# Designing a minibinder against a LigA subunit domain protein

The target is an extradiol ring-cleavage dioxygenase LigAB LigA subunit domain-containing protein from a Hyphomicrobiales bacterium; the sequence may cover just one domain.

Target sequence: MSAYQINKLCHRVYHDIPFREAVKADPANAVKDWPLTDEQRKALLEGDVKRLYEWGTHPFLLAHFTRWGLFGLTPALYAERIKDAKDPVV

The site is mostly helical, with adjoining loops, and mixes aromatic, small nonpolar and charged side chains. The binder is a 73-residue helical miniprotein.

Starting binder: GSFSDEKLKDEMFNIYELLKEIKDPKVRERLAKEMRETGKEFLKNSDNPEEAEFYIEKLDKLFDEVLEALKKQ

All structures and outcomes here come from prediction rather than measurement. Each trial mutates the best binder so far, called the parent.

## Trial 1: D10→A

Binder D10, in helix 1, only grazes target R67. With D10→A, the predicted interaction is undisturbed. Alanine also grazes R67, suggesting that the carboxylate contributes little in this parent, which stays in place.

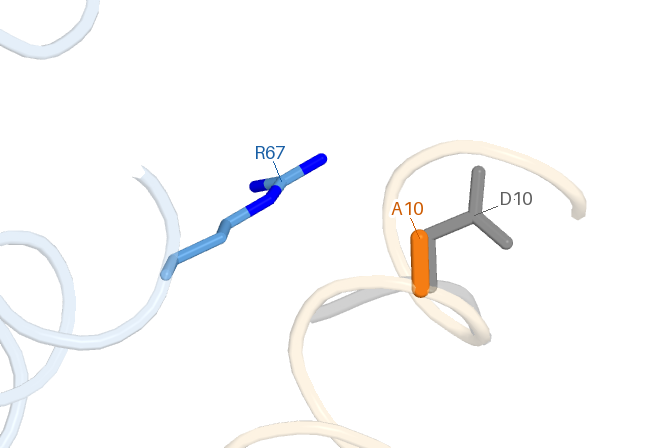
D10→A near target R67, with the old side chain gray, the new one orange and target residues blue. The close-ups each come from a single predicted structure, whose polar contacts are dashed; the text goes by what most predictions agree on, which may be fewer bonds.

## Trial 2: E11→D, E21→R, F42→Y

In helix 1, binder E11 hydrogen-bonds to target Y14, packs against H64 and forms a salt bridge with R67, while binder E21 rests on target P75 and A76. Binder F42, in helix 2, nestles among target H11, Y14, H15, F60 and L61.

Consider these mutations together, which greatly worsen predicted binding. The binder docks differently: its D11 and R21 have no steady contacts, and its Y42 meets target F60 and A63. No single mutation can be blamed.

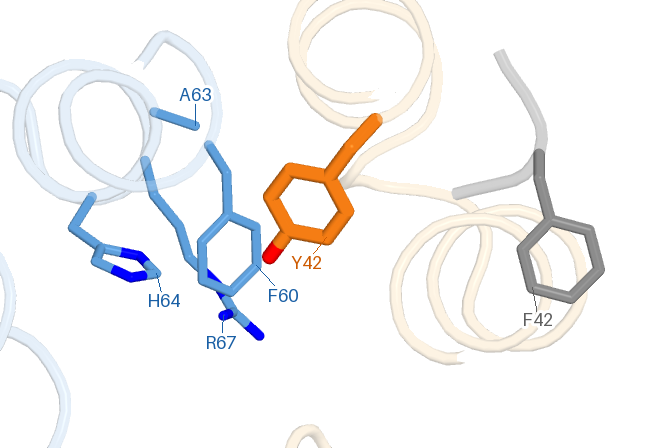
F42→Y with target F60, A63, H64 and R67, the old binder overlaid on the new pose.

## Trial 3: E21→D

Binder E21 lies against target P75 and A76. After E21→D, the binder shows a large loss in predicted affinity. Aspartate only brushes target A76 and A79, and binder N14 and R30 lose hydrogen bonds to the target backbone. With charge unchanged, the missing methylene probably matters for packing.

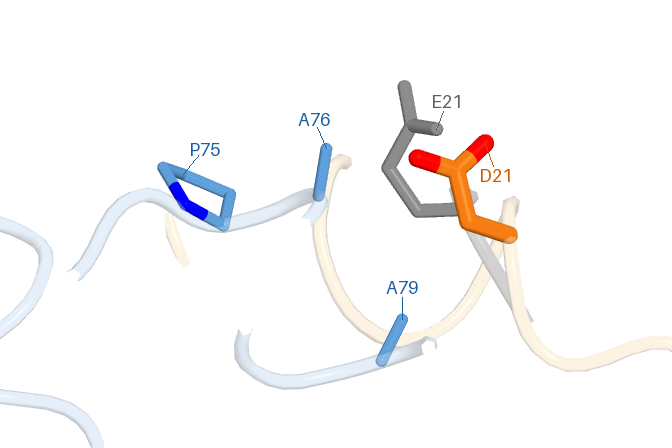
E21→D with target P75, A76 and A79.

## Trial 4: T38→V

Binder T38, in helix 2, packs against target H58 and P59 and hydrogen-bonds to the F60 backbone. Due to T38→V, the modelled interaction is severely undermined. No reliable pose emerges. Valine has nearly threonine's shape but lacks its hydroxyl, so that hydrogen bond is probably important.

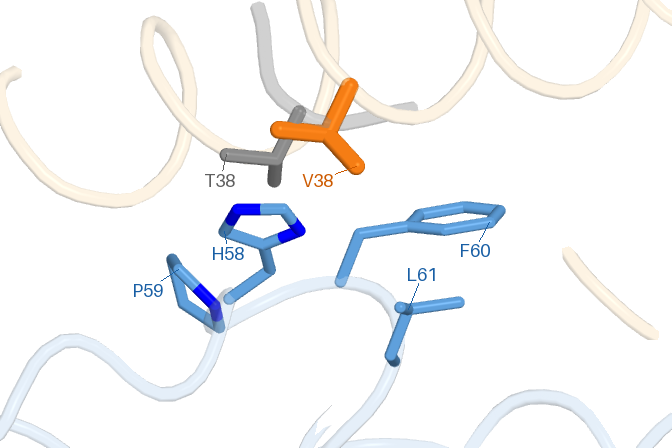
T38→V with target H58, P59, F60 and L61.

## Trial 5: F3→N, L31→F, E34→L

Binder F3, in the opening loop, touches target Y14. In helix 2, binder L31 contacts target P59, and binder E34 hydrogen-bonds to target Y53 while sitting near the like-charged D87.

Consider this combination, which is expected to weaken binding greatly. The pose changes, and none of the new residues holds a steady contact. Their separate effects are unknown.

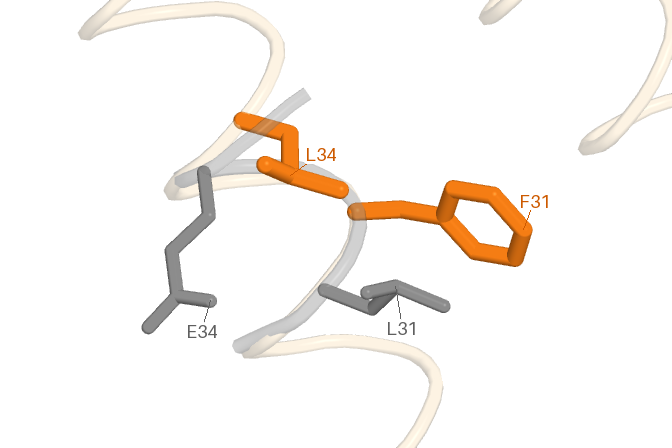
E34→L and L31→F, the old binder overlaid on the new pose, with no target residue close enough to draw.

## Trial 6: E11→L, E21→D, V27→T

Binder E11 engages target Y14, H64 and R67; binder E21 touches target P75 and A76; and binder V27, in helix 2, skims target K83.

After these mutations, predicted affinity falls far below the parent's. The binder finds no convincing placement. Leucine cannot make glutamate's polar contacts, but E21→D is damaging alone and could account for the result.

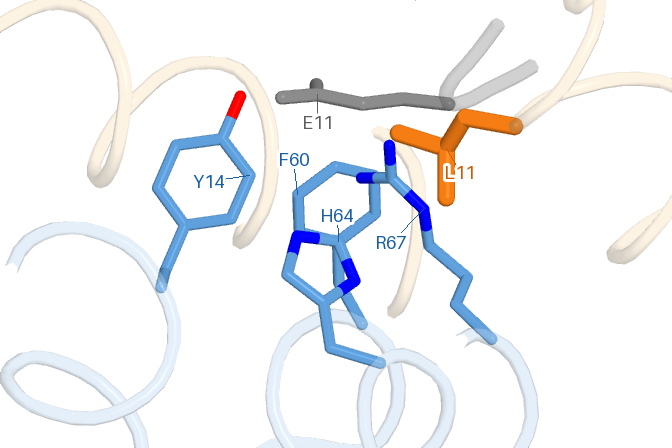
E11→L with target Y14, F60, H64 and R67.

## Trial 7: E21→Q, G39→P, E41→N

Binder E21 packs against target P75 and A76. In helix 2, binder G39 and E41 lightly touch target F60 and H58, respectively.

Due to these mutations, the computed interaction is badly undermined. Binder Q21 keeps glutamate's packing, P39 presses on target F60, and N41 has no steady partner. Binder T38 loses its hydrogen bond, perhaps because the neighboring proline distorts the helix, though that mutation is not isolated.

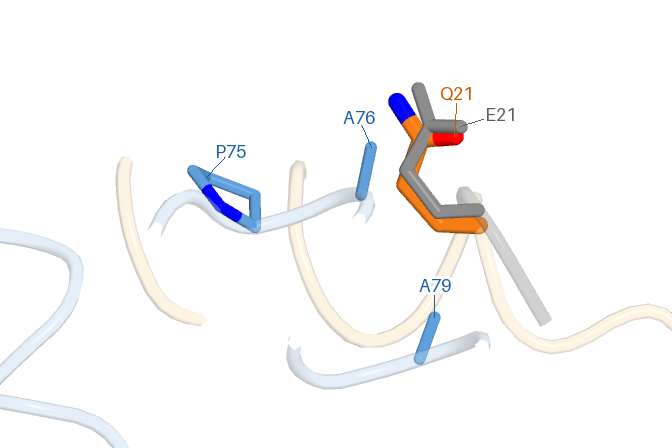
E21→Q with target P75, A76 and A79.

## Trial 8: T38→S

Binder T38 combines packing against target H58 and P59 with a hydrogen bond to the F60 backbone. Consider T38→S, which sharply worsens predicted binding. Serine keeps the bond and the H58 contact but loses P59. Taken with the valine result, this suggests that the position needs both hydroxyl and methyl.

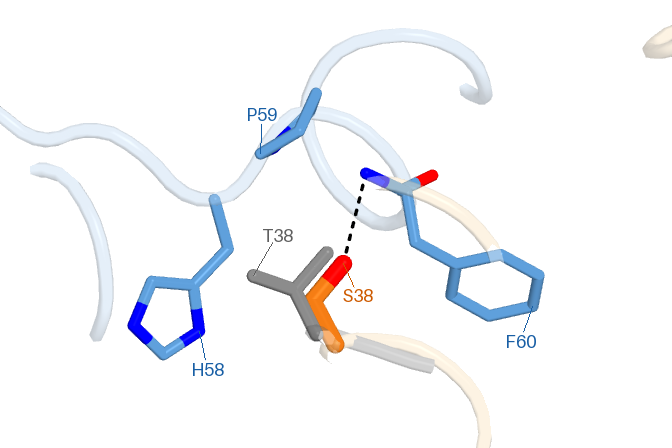
T38→S with target H58, P59 and F60.

## Trial 9: V27→I

Binder V27 just reaches target K83. After V27→I, the binder shows a clear loss in predicted affinity. Isoleucine packs more fully against K83, so the contacts do not explain the decline. The starting design remains the parent.

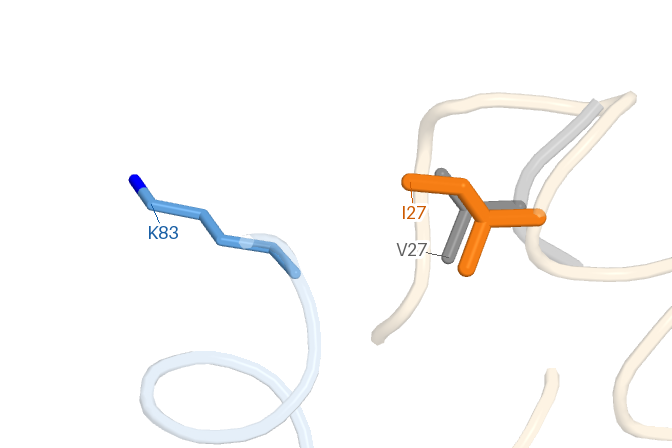
V27→I beside target K83.

## Trial 10: E11→D, V27→F, S46→N

Binder E11 contacts target Y14, H64 and R67, and binder V27 skims target K83. Binder S46, in a loop, has no steady target contact.

Due to these mutations, the predicted interaction is reinforced, and this design becomes the parent. Binder D11 keeps the hydrogen bond and salt bridge and adds packing against target F60. Binder F27 reaches target I82 and A85, while N46 stays unengaged. Binder D10 now also pairs with target R67.

Added nonpolar contact and charge pairing plausibly help, but credit cannot be divided. E11→D also appears in trial 2, with the opposite outcome: companion mutations matter.

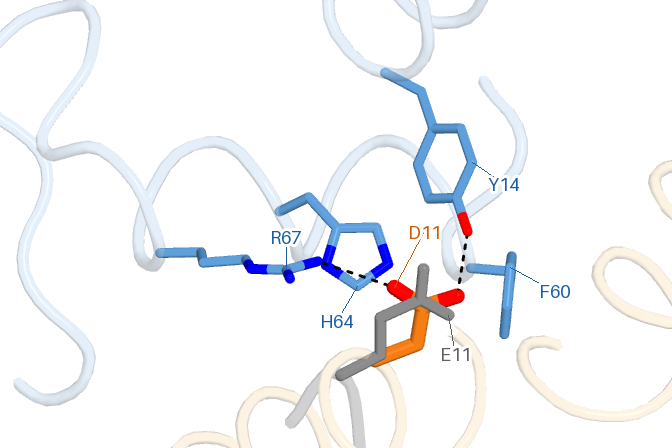
E11→D with target Y14, F60, H64 and R67.

## Trial 11: D11→E, N14→I, F27→M

Binder D11 contacts target Y14, F60, H64 and R67. Binder N14, in helix 1, hydrogen-bonds to target H64, T66 and the backbone of A63 and R67. Binder F27 lies on target I82 and A85.

Consider this set, which makes predicted binding far weaker. Binder positions 10 and 11 lose their salt bridges, I14 merely packs against target R67, and M27 contacts target K83 instead. Binder T38 also loses its hydrogen bond. Any of these losses could contribute.

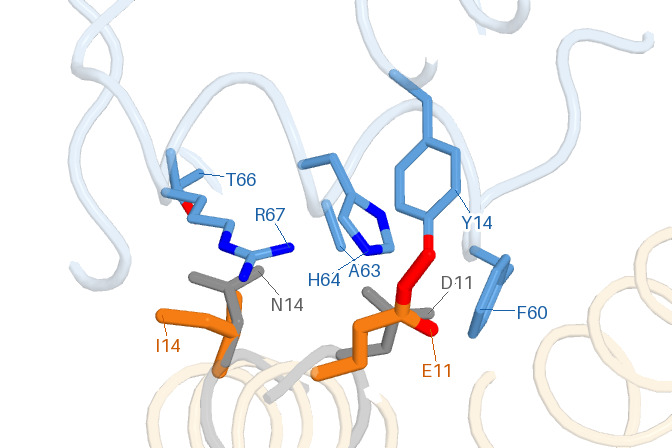
D11→E and N14→I with target Y14, F60, A63, H64, T66 and R67.

## Trial 12: M35→L

Binder M35, in helix 2, covers target P59 and F60. After M35→L, predicted affinity is plainly below the parent's. Leucine keeps P59 but misses F60, which binder I15 also loses. Methionine's longer, unbranched chain probably fits here better.

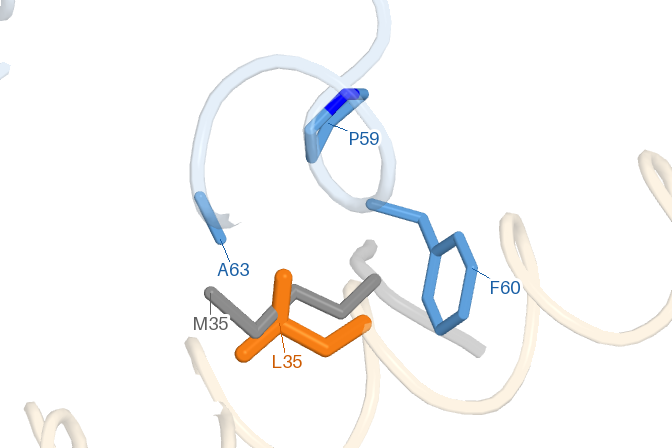
M35→L with target P59, F60 and A63.

## Trial 13: N14→T

Binder N14 hydrogen-bonds to target A63, H64, T66 and R67. Due to N14→T alone, the modelled interaction is strengthened, making this design the parent. Threonine gives up those bonds and packs against target A63, H64 and R67, while binder E34 regains contact with target Y53. A compact side chain may fit better here; hydrogen bonds need not pay for the water they displace.

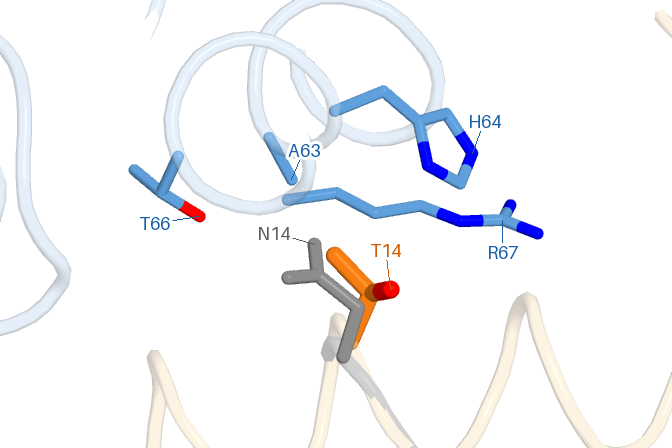
N14→T with target A63, H64, T66 and R67.

## Trial 14: K7→Q, E17→N, K72→A

Binder K7, in helix 1, and K72, in helix 3, have no steady target contacts, while binder E17 brushes target P75.

Consider these mutations, which leave predicted binding about the same. Binder Q7 gains a hydrogen bond and packing with target Y14, N17 still brushes target P75, and A72 remains unengaged. These positions seem peripheral, and the parent is kept.

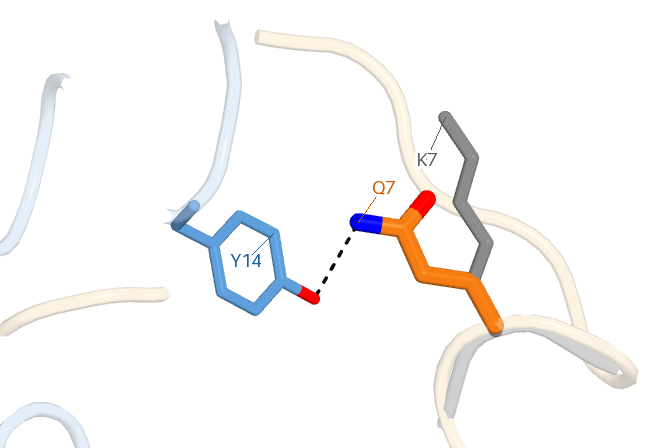
K7→Q beside target Y14.

## Trial 15: L18→I

Binder L18, in helix 1, packs against target A63 and Y78. After L18→I, predicted affinity roughly matches the parent's. Isoleucine keeps that packing and adds target P75, but binder E21 loses P75 and binder T14 loses target R67. Gains and losses may cancel, and leucine stays.

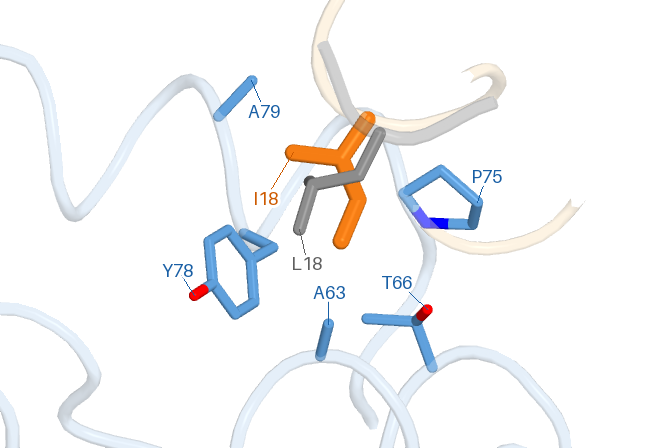
L18→I with target A63, T66, P75, Y78 and A79.

## Trial 16: M35→Y

Binder M35 rests on target P59 and F60. Due to M35→Y, the predicted interaction is greatly undermined. The pose shifts, tyrosine has no steady contact, and binder L18, I22 and F27 each lose some packing. A rigid ring probably cannot fit where flexible methionine does.

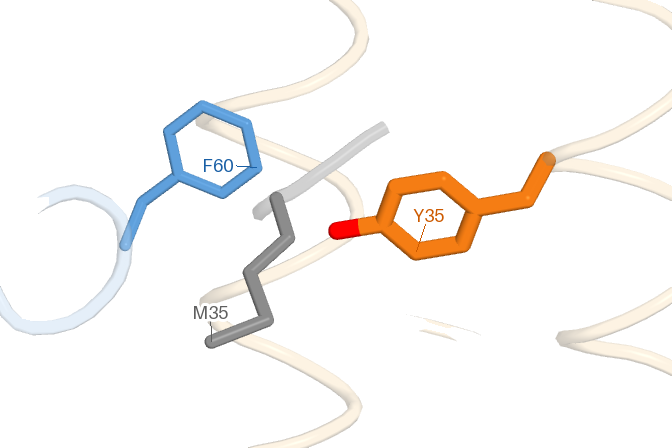
M35→Y near target F60, the old binder overlaid on the new pose.

## The final design

The best design comes from trial 13 and carries E11→D, N14→T, V27→F and S46→N. Its interface is confidently modelled, and its predicted binding is far better than the starting binder's.

Final binder: GSFSDEKLKDDMFTIYELLKEIKDPKFRERLAKEMRETGKEFLKNNDNPEEAEFYIEKLDKLFDEVLEALKKQ

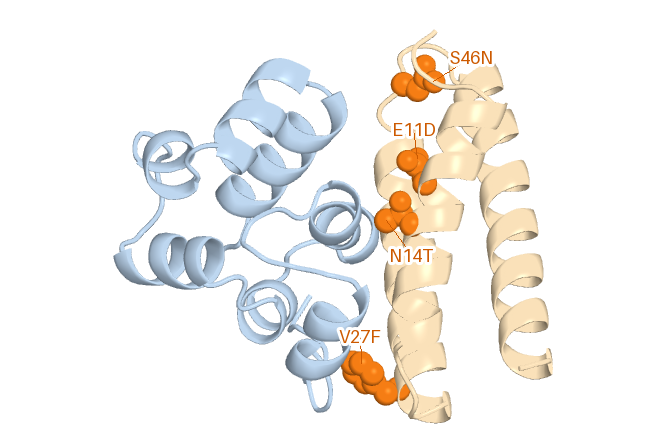
The final complex, with the target pale blue, the binder pale orange and side chains that differ from the start as orange spheres.

## What this target wants from a binder

The predictions favor a nonpolar cluster around target F60, supplied by binder I15, M35, F42, L59 and F63, though only position 35 is tested alone. There, methionine beats leucine and tyrosine. At binder position 38, they favor threonine, which both packs against target P59 and hydrogen-bonds to the F60 backbone.

Along helix 1, the favored design places aspartates at 10 and 11 against target R67, compact threonine at 14, an aliphatic residue at 18, and glutamate at 21 to reach target P75 and A76. Binder F27 extends the interface to target I82 and A85, although its benefit, like that of D11, is seen only in combination.

The predictions argue against shortening binder position 21 to aspartate, putting isoleucine at 27, or removing either the hydroxyl or the methyl at 38. More tentatively, they discourage proline at 39.